Scientist: How does this 70-residue minibinder sit on its target, a ubiquinol-cytochrome C chaperone family protein from Ferrovibrio?

Target: MPDSLDGRFDMIVLHTFLVMRRLRNIVGQGGDQLSQDLFDLLFADMDNNLREIGVGDLGVGKRVKKMAQAFYGRVEAYEAGLLATDDAILTDALTRNLYGTTQPALPNQLAMAAYMRFAGTQLAGQTDTKILAGNVVFPAAPA

Starting design: PASFSEWDERRIERIERKLREARERLRSSGSPSTRRKPRTLIGLLGVLIQILRLLNDPDQRPVRDYFRPR

Modelled complex:
């Protein structure tokens, strides 16, 4: 469970970042506040989950705070990677934040960068109404 | 693999319960100002559910495995 929990955290962070980024583009509806509200909701859910599975009762708050700090660092790295036209910055951010101490083969790094860019494009093509209703759609994994 | 899937299913069930409560508040709201917060919450909870279901979808397991080389 701990390795799976850490892996799910990494994947949850990546997809939440993409939706938060998409929400900021919704003009006239407080998109920055919606983005912050999604973050707050995610981390309230994480607090609840840690408490329900019996993770150290004295350490839940500190653990969630560390996870939030890690989240902000990843957001910064992913945004910088997405702004760049080549994939070097984005693959570096993905390697640091998803693979830990292992170095994946270059084709895997590039495939994840392509997934992240494609998912961002797919979210941009979905209507504001669909996104605000929670009916977000993510692409299938690359083959 | 089944045990962490069960943990995520319990997580999704909790969020779905919150969704039902928010929808009930929306139905009982009498004014636009009291409807905005339940509507926003419904949308954001829906986002979380879609992310969690993506990660638990058997057809999407390669996304997770792609991040964890063998």
């Amino acid at each position: 469970m701990p390795d799976s929990l850490d892996g799910r955290f990494d994947m949850i962070v990546l997809h939440t970042f993409l939706v938060m980024r998409r929400l900021r583009n919704i003009v006239g509806q407080g998109g920055d506040q919606l983005s912050q509200d999604l973050f707050d909701l995610l981390f309230a859910d994480m607090d609840n989950n840690l408490r329900e599975i019996g993770v150290g009762d004295l350490g839940v708050g500190k653990r969630v705070k560390k996870m939030a700090q890690a989240f902000y660092g990843r957001v910064e790295a992913y945004e910088a990677g997405l702004l760049a036209t080549d994939d070097a910055i984005l693959t570096d951010a993905l390697t640091r934040n998803l693979y830990g101490t292992t170095q994946p083969a270059l084709p895997n790094q590039l495939a994840m960068a392509a997934y992240m860019r494609f998912a961002g494009t797919q979210l941009a093509g979905q209507t504001d109404t669909k996104i605000l209703a929670g009916n977000v759609v993510f692409p299938a994994a690359p083959a | 693999p089944a045990s962490f899937s069960e943990w995520d299913e319990r997580r999704i069930e909790r969020i779905e319960r919150k969704l039902r409560e928010a929808r009930e508040r929306l139905r009982s709201s009498g004014s636009p100002s009291t409807r905005r917060k339940p509507r926003t919450l419904i949308g954001l909870l829906g986002v979380l559910i879609q992310i969690l279901r993506l990660l638990n979808d058997p057809d999407q397991r390669p996304v997770r495995d792609y991040f964890r080389p063998r």

Colleague: All structures and binding outcomes here are computed, not measured. Binder helix 2 lays nonpolar side chains against target I12, H15, L38, L41 and F138. Helix 1 forms salt bridges with target R8, D45 and E52, while helix 3 covers target M11, Y99 and M112.

Scientist: The opening round makes R11→E, L54→K, F67→Y and P69→G. On the target, the arginine pairs with D45, the leucine meets H15 and F138, the phenylalanine meets M11 and Y99, and the proline grazes Y99. What happens?

Colleague: Predicted binding is reduced, and the binder shifts. Its Y67 lies against target G7, D10 and M11. Binder E11 pairs with target R8 but approaches target D45, so charge repulsion may contribute.

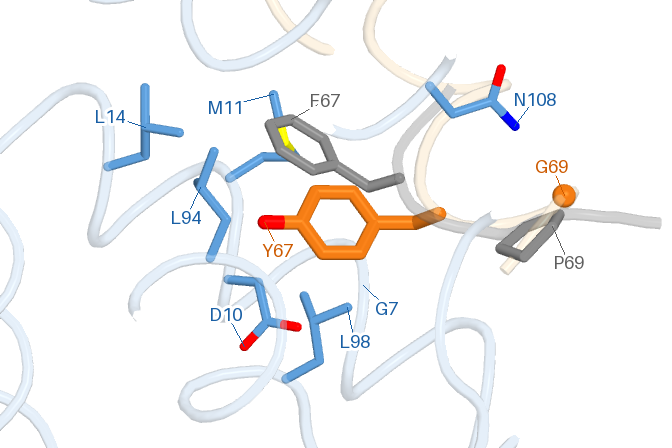
F67→Y and P69→G, old side chains gray and new orange, with target G7, D10 and M11 in blue. Here and below, any dashes link polar atoms that lie close in one sampled model; some don't hold up in repeat predictions, and the text doesn't count them.

Scientist: What about L41→I, L44→R, L54→Y and V63→L? The originals touch target L41, D37, H15 and M11, respectively.

Colleague: Predicted affinity holds about level. Binder R44 pairs with target D37 and binder Y54 hydrogen-bonds to target Y115, but lost packing at binder positions 41 and 48 may offset that.

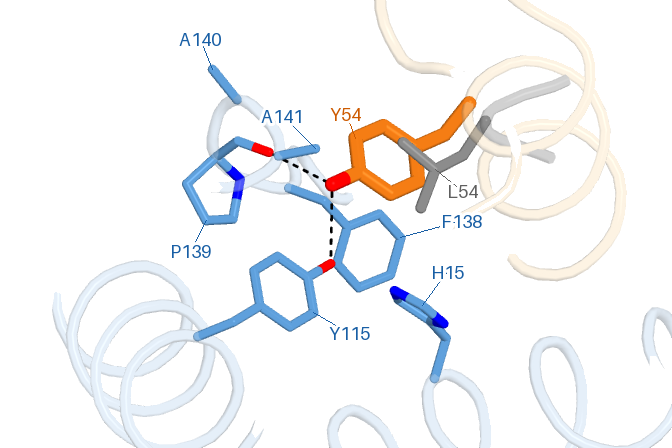
L54→Y beside target H15, Y115 and F138.

Scientist: And D8→E with R14→M? The aspartate bridges to target R8, the arginine to target D45 and E52.

Colleague: Predicted binding is essentially unchanged. Those salt bridges disappear, suggesting they are dispensable.

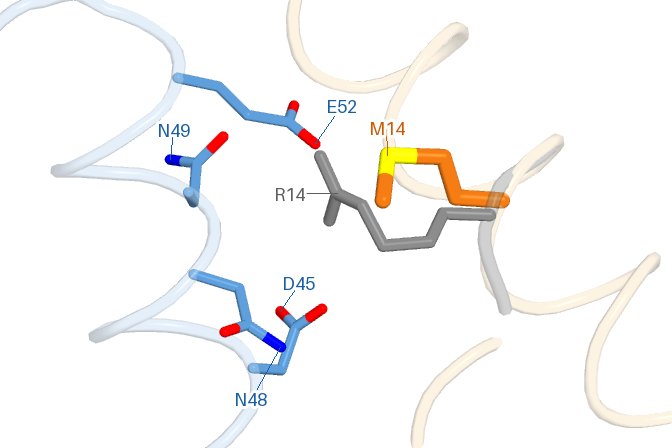
R14→M near target D45 and E52.

Scientist: Take R14→T, Q50→V, R64→F and F67→Y. Binder R14 pairs with those acids, Q50 meets target V136, and the other two lie by target M11.

Colleague: The modelled interface is about as good. In a shifted pose, binder F64 reaches target H15 and Y115, perhaps compensating for the lost salt bridges.

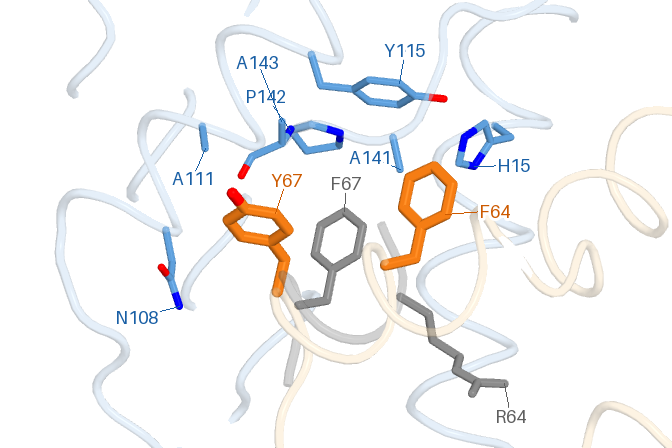
F67→Y and R64→F with target H15, N108 and Y115.

Scientist: How do L54→A and R68→T fare? The leucine rests on target H15 and F138; the loop arginine skims target Y99.

Colleague: There is little change in predicted binding. Alanine keeps only target F138, but new hydrogen bonds from binder Q60 may make up the difference.

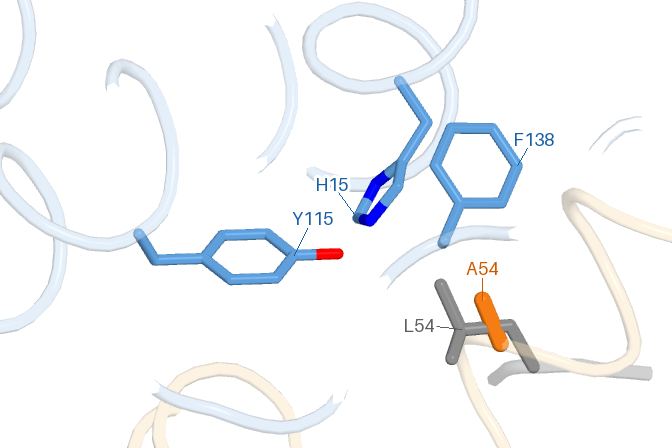
L54→A beside target H15, Y115 and F138.

Scientist: In helix 1, W7 covers target L5, N49 and I53, and R10 pairs with target E52. What do W7→F and R10→V do?

Colleague: Predicted affinity stays similar. The salt bridge goes, but the smaller ring still reaches target N49 and I53, which apparently suffices.

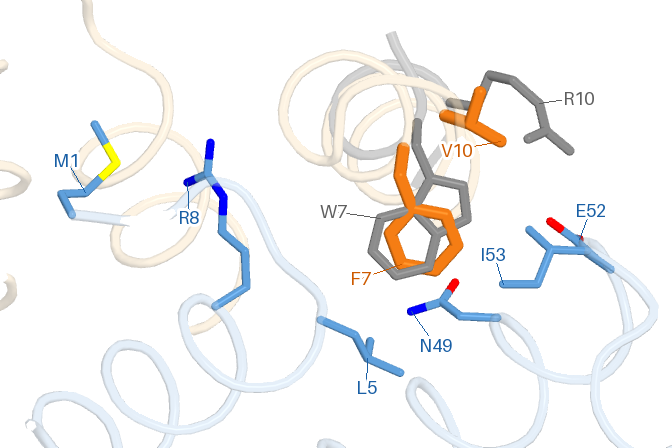
W7→F and R10→V with target N49, E52 and I53.

Scientist: And V47→I with L48→Y in helix 2? The valine touches target V19 and L38, the leucine target L38, L41 and L42.

Colleague: Predicted binding is improved, making this the current lead. Isoleucine additionally reaches target L23 and L34. Tyrosine keeps the leucine's contacts and hydrogen-bonds to target D45. A ring tipped with a hydroxyl plausibly suits this greasy patch with an acidic edge, though neither mutation is tested alone.

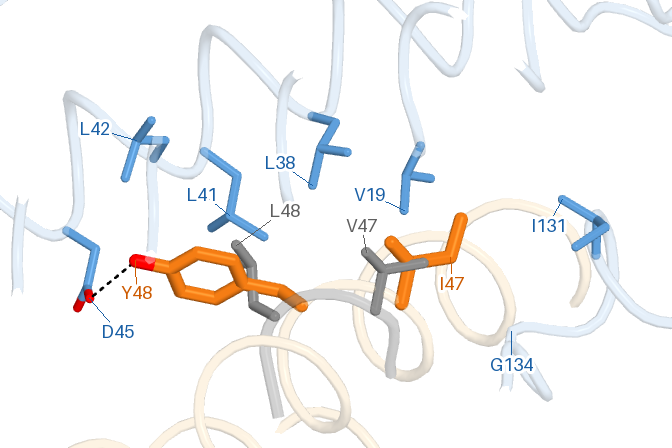
V47→I and L48→Y against target V19, L38, L42 and D45.

Scientist: Consider S5→G, Y48→F, I51→M and Y66→E. In that order, the originals graze target R8, bond to target D45, touch target I12 and H15, and rest on target L94 and M112.

Colleague: The modelled interface deteriorates sharply, and the pose moves. Phenylalanine lacks the hydrogen bond, methionine loses target I12, and glutamate finds no stable partner. Any of these losses could matter.

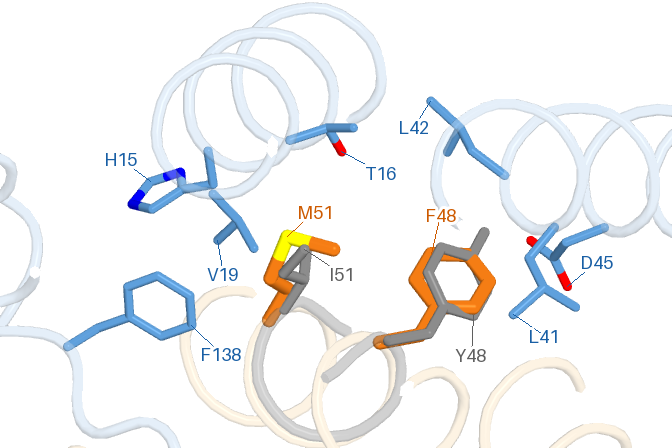
I51→M and Y48→F with target H15, L42 and D45.

Scientist: What of D59→E and R64→D? The loop aspartate shares a backbone hydrogen bond with target A141, and the arginine leans on target M11.

Colleague: Predicted affinity decreases. Both positions disengage, and binder Q60 loses its hydrogen bonds, suggesting the loop is unseated.

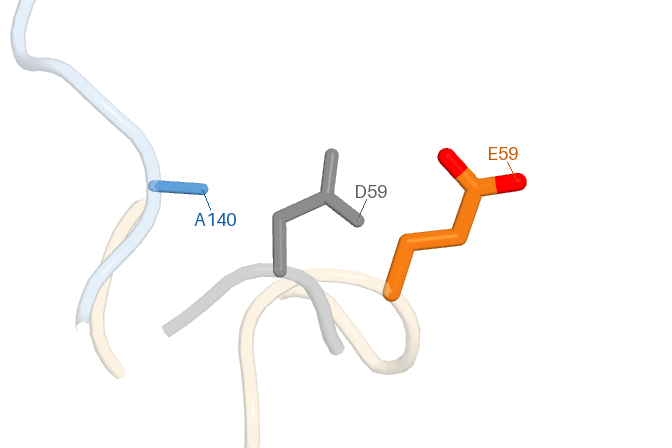
D59→E near target A140.

Scientist: Suppose R64→D, again beside target M11, comes with Y66→R, replacing the ring on target L94 and M112.

Colleague: That pair is predicted to weaken binding. The binder shifts and neither replacement holds a contact; these charges probably suit the largely nonpolar surface poorly.

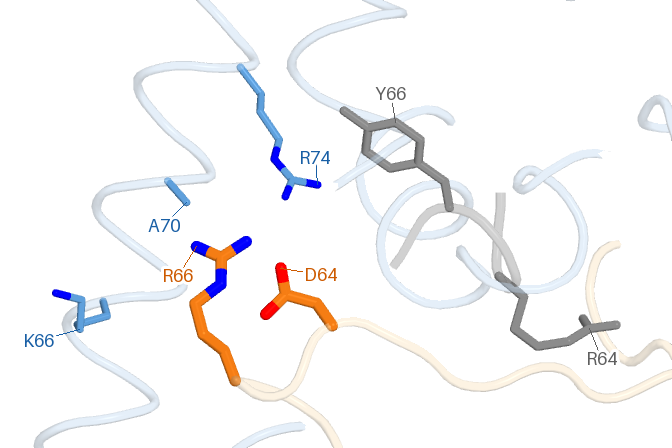
Y66→R and R64→D, with the old binder laid onto the new pose, near target K66, A70 and R74.

Scientist: And G43→A with R70→Q? The glycine only brushes target L132, A133 and G134, and the terminal arginine target T102.

Colleague: The design is less likely to bind, by the model. Alanine gains target L34 and A133, yet binder L44 and Y48 each lose some packing, possibly because helix 2 is nudged.

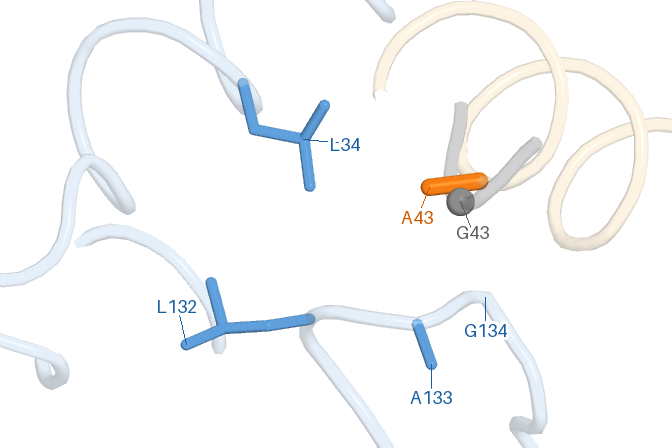
G43→A beside target L34 and A133.

Scientist: What if R64→D accompanies D65→N? The arginine touches target M11, while the aspartate has no regular partner.

Colleague: Predicted binding is reduced. Neither new residue engages, and the loop's bond to target A141 goes. Every round containing R64→D fares worse, which implicates it without isolating it.

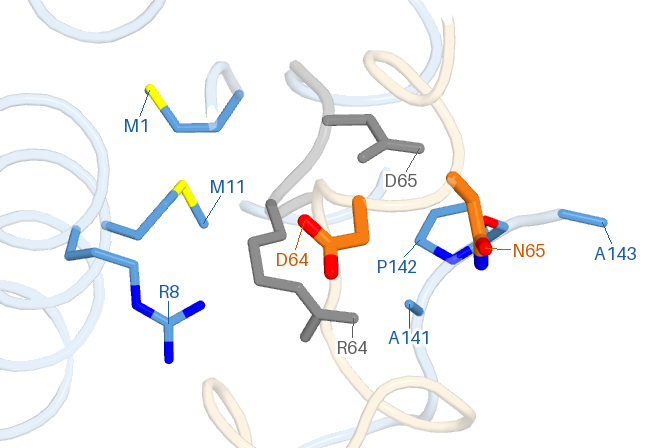
R64→D and D65→N with target M11 and A141.

Scientist: Now take T40→Q, L52→K, Q60→N and D65→N. The threonine grazes target L34, the leucine grazes target I12, the glutamine bonds to target Y115 and P139, and the aspartate is free.

Colleague: The modelled interface improves, and all four enter the current lead. In a shifted pose, binder K52 forms a salt bridge with target D45, and binder N60 keeps the bond to target Y115. The other two make no lasting contact. Trading an underused leucine for a charge pair is a plausible, unproven explanation.

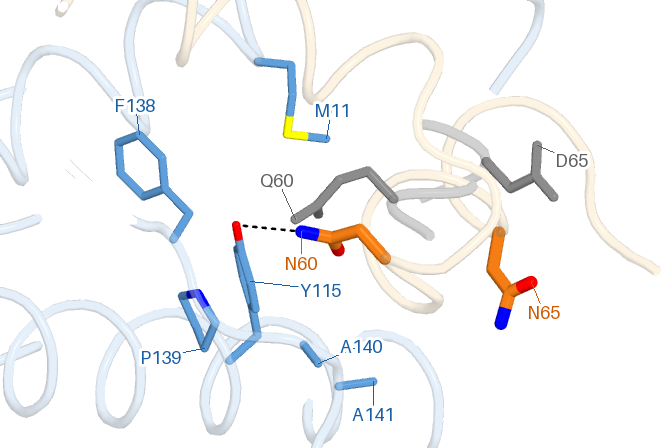
Q60→N and D65→N near target M11, Y115 and P139.

Scientist: How about S5→I, K52→I, L54→V and F67→D? On the target, the serine skims R8, the lysine pairs with D45, the leucine meets H15 and F138, and the phenylalanine now covers D3, G7 and R8.

Colleague: Predicted affinity falls, and the pose changes. Valine retains its partners, so the lost salt bridge and aromatic packing are likelier causes.

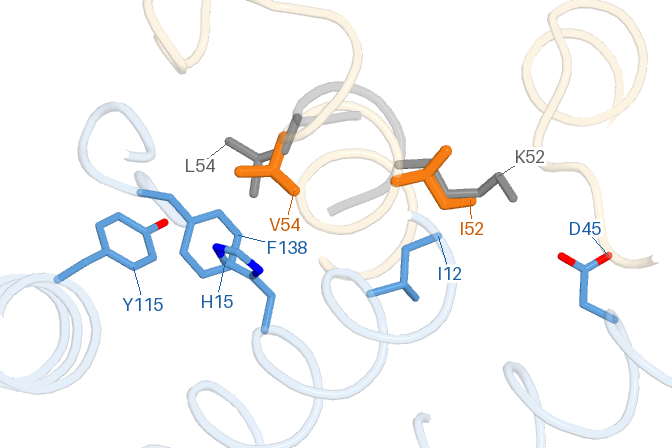
L54→V and K52→I with target H15, D45 and F138.

Scientist: And D8→W with G43→Q? The aspartate pairs with target R8, and the glycine lies loosely by target L132.

Colleague: Predicted binding is about unchanged. Tryptophan lies against target R8 and I12, and glutamine bonds to the backbone of target L132, perhaps balancing the lost salt bridge.

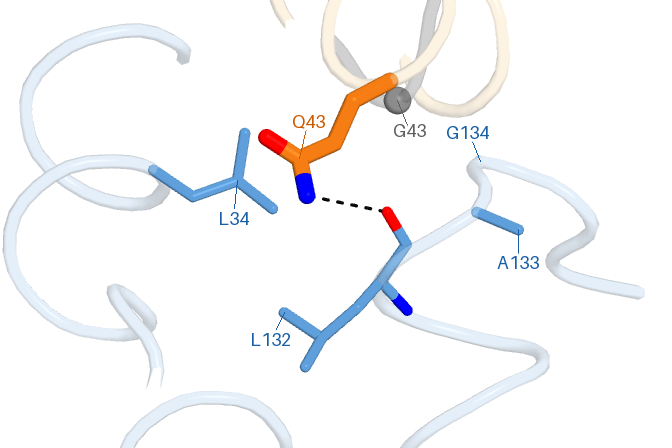
G43→Q beside target L34 and L132.

Scientist: What about G43→V at that same loose contact, plus N56→D, whose asparagine hydrogen-bonds to target R8?

Colleague: Predicted binding is greatly reduced. Valine touches target L34, A133 and G134, and aspartate pairs with target R8, but binder L44 and I47 lose some packing. The branched valine may crowd helix 2, though the contacts do not clearly explain so large a drop.

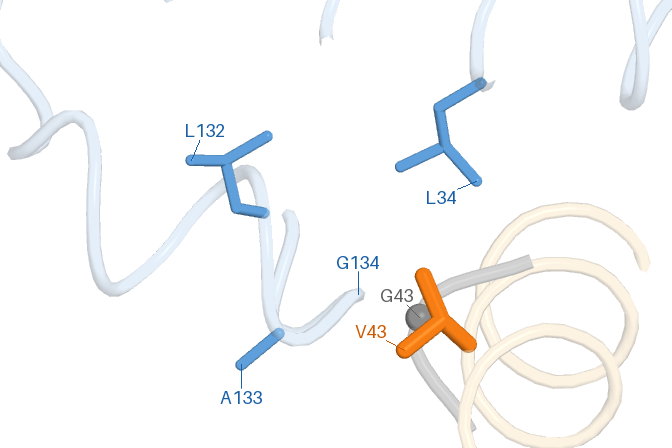
G43→V against target L34, A133 and G134.

Scientist: Consider Y48→V and V63→W. The tyrosine spans target L38, L41, L42 and D45; the valine meets target M11 and Y115.

Colleague: Predicted affinity decreases steeply. Tryptophan spreads over more of the target, but binder V48 keeps only target L41. Losing the tyrosine's packing and hydrogen bond probably dominates, although the bulky tryptophan could also hurt.

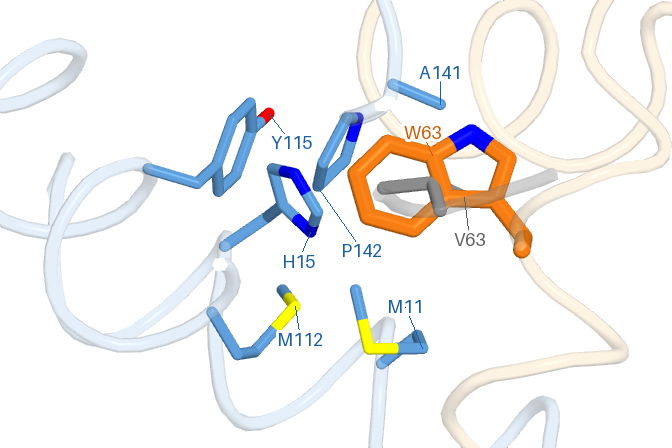
V63→W among target M11, H15, M112 and Y115.

Scientist: And F4→W with G43→A? The phenylalanine covers target D3, S4, L5 and R8, while the glycine just reaches target L34.

Colleague: This pair is predicted to strengthen binding and joins the current lead. Tryptophan offers the same partners a larger ring, and alanine settles against target L34. Since G43→A also appears in a losing round, the gain may reflect the tryptophan or the altered surroundings.

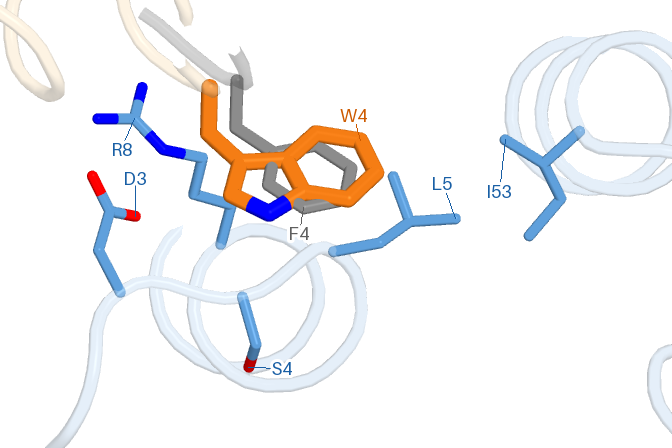
F4→W beside target D3, S4, L5 and R8.

Scientist: Which design comes out best overall?

Colleague: That one, which is far more likely to bind than the start, by the model, and has a confidently predicted interface. It carries F4→W, T40→Q, G43→A, V47→I, L48→Y, L52→K, Q60→N and D65→N.

Final design: PASWSEWDERRIERIERKLREARERLRSSGSPSTRRKPRQLIALLGIYIQIKRLLNDPDNRPVRNYFRPR

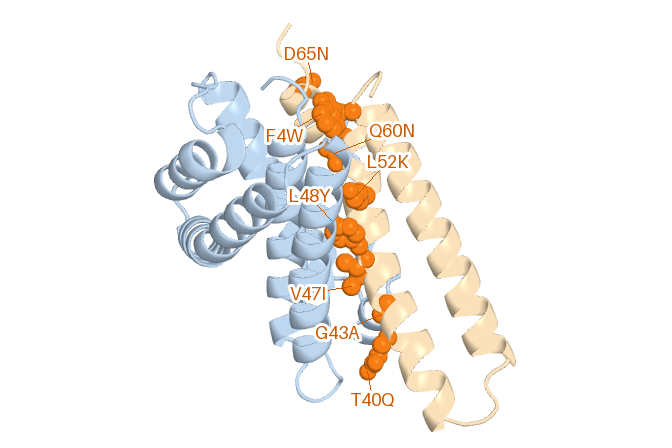
The whole final complex, target pale blue and binder pale orange, with side chains that differ from the start as orange spheres.

Scientist: So what does this target want from a binder?

Colleague: The predictions favor a hydrophobic face on helix 2, with binder L44, I47, I51 and L55 covering the surface around target I12, V19 and L38. Beside it, they favor tyrosine at 48 and lysine at 52, both engaging target D45. On the flanks, they favor aromatic rings at binder 4, 66 and 67, and an amide at 60 bonding to target Y115. Binder positions 8, 10, 14 and 54 look more tolerant.

Because the mutations come in groups, the warnings are inferences: avoid removing the binder's Y48, putting acids at 11 or 64, swapping the rings at 66 or 67 for charges, or combining valine at 43 with aspartate at 56. In these models, extra contacts tend not to pay when the central helix loses its packing.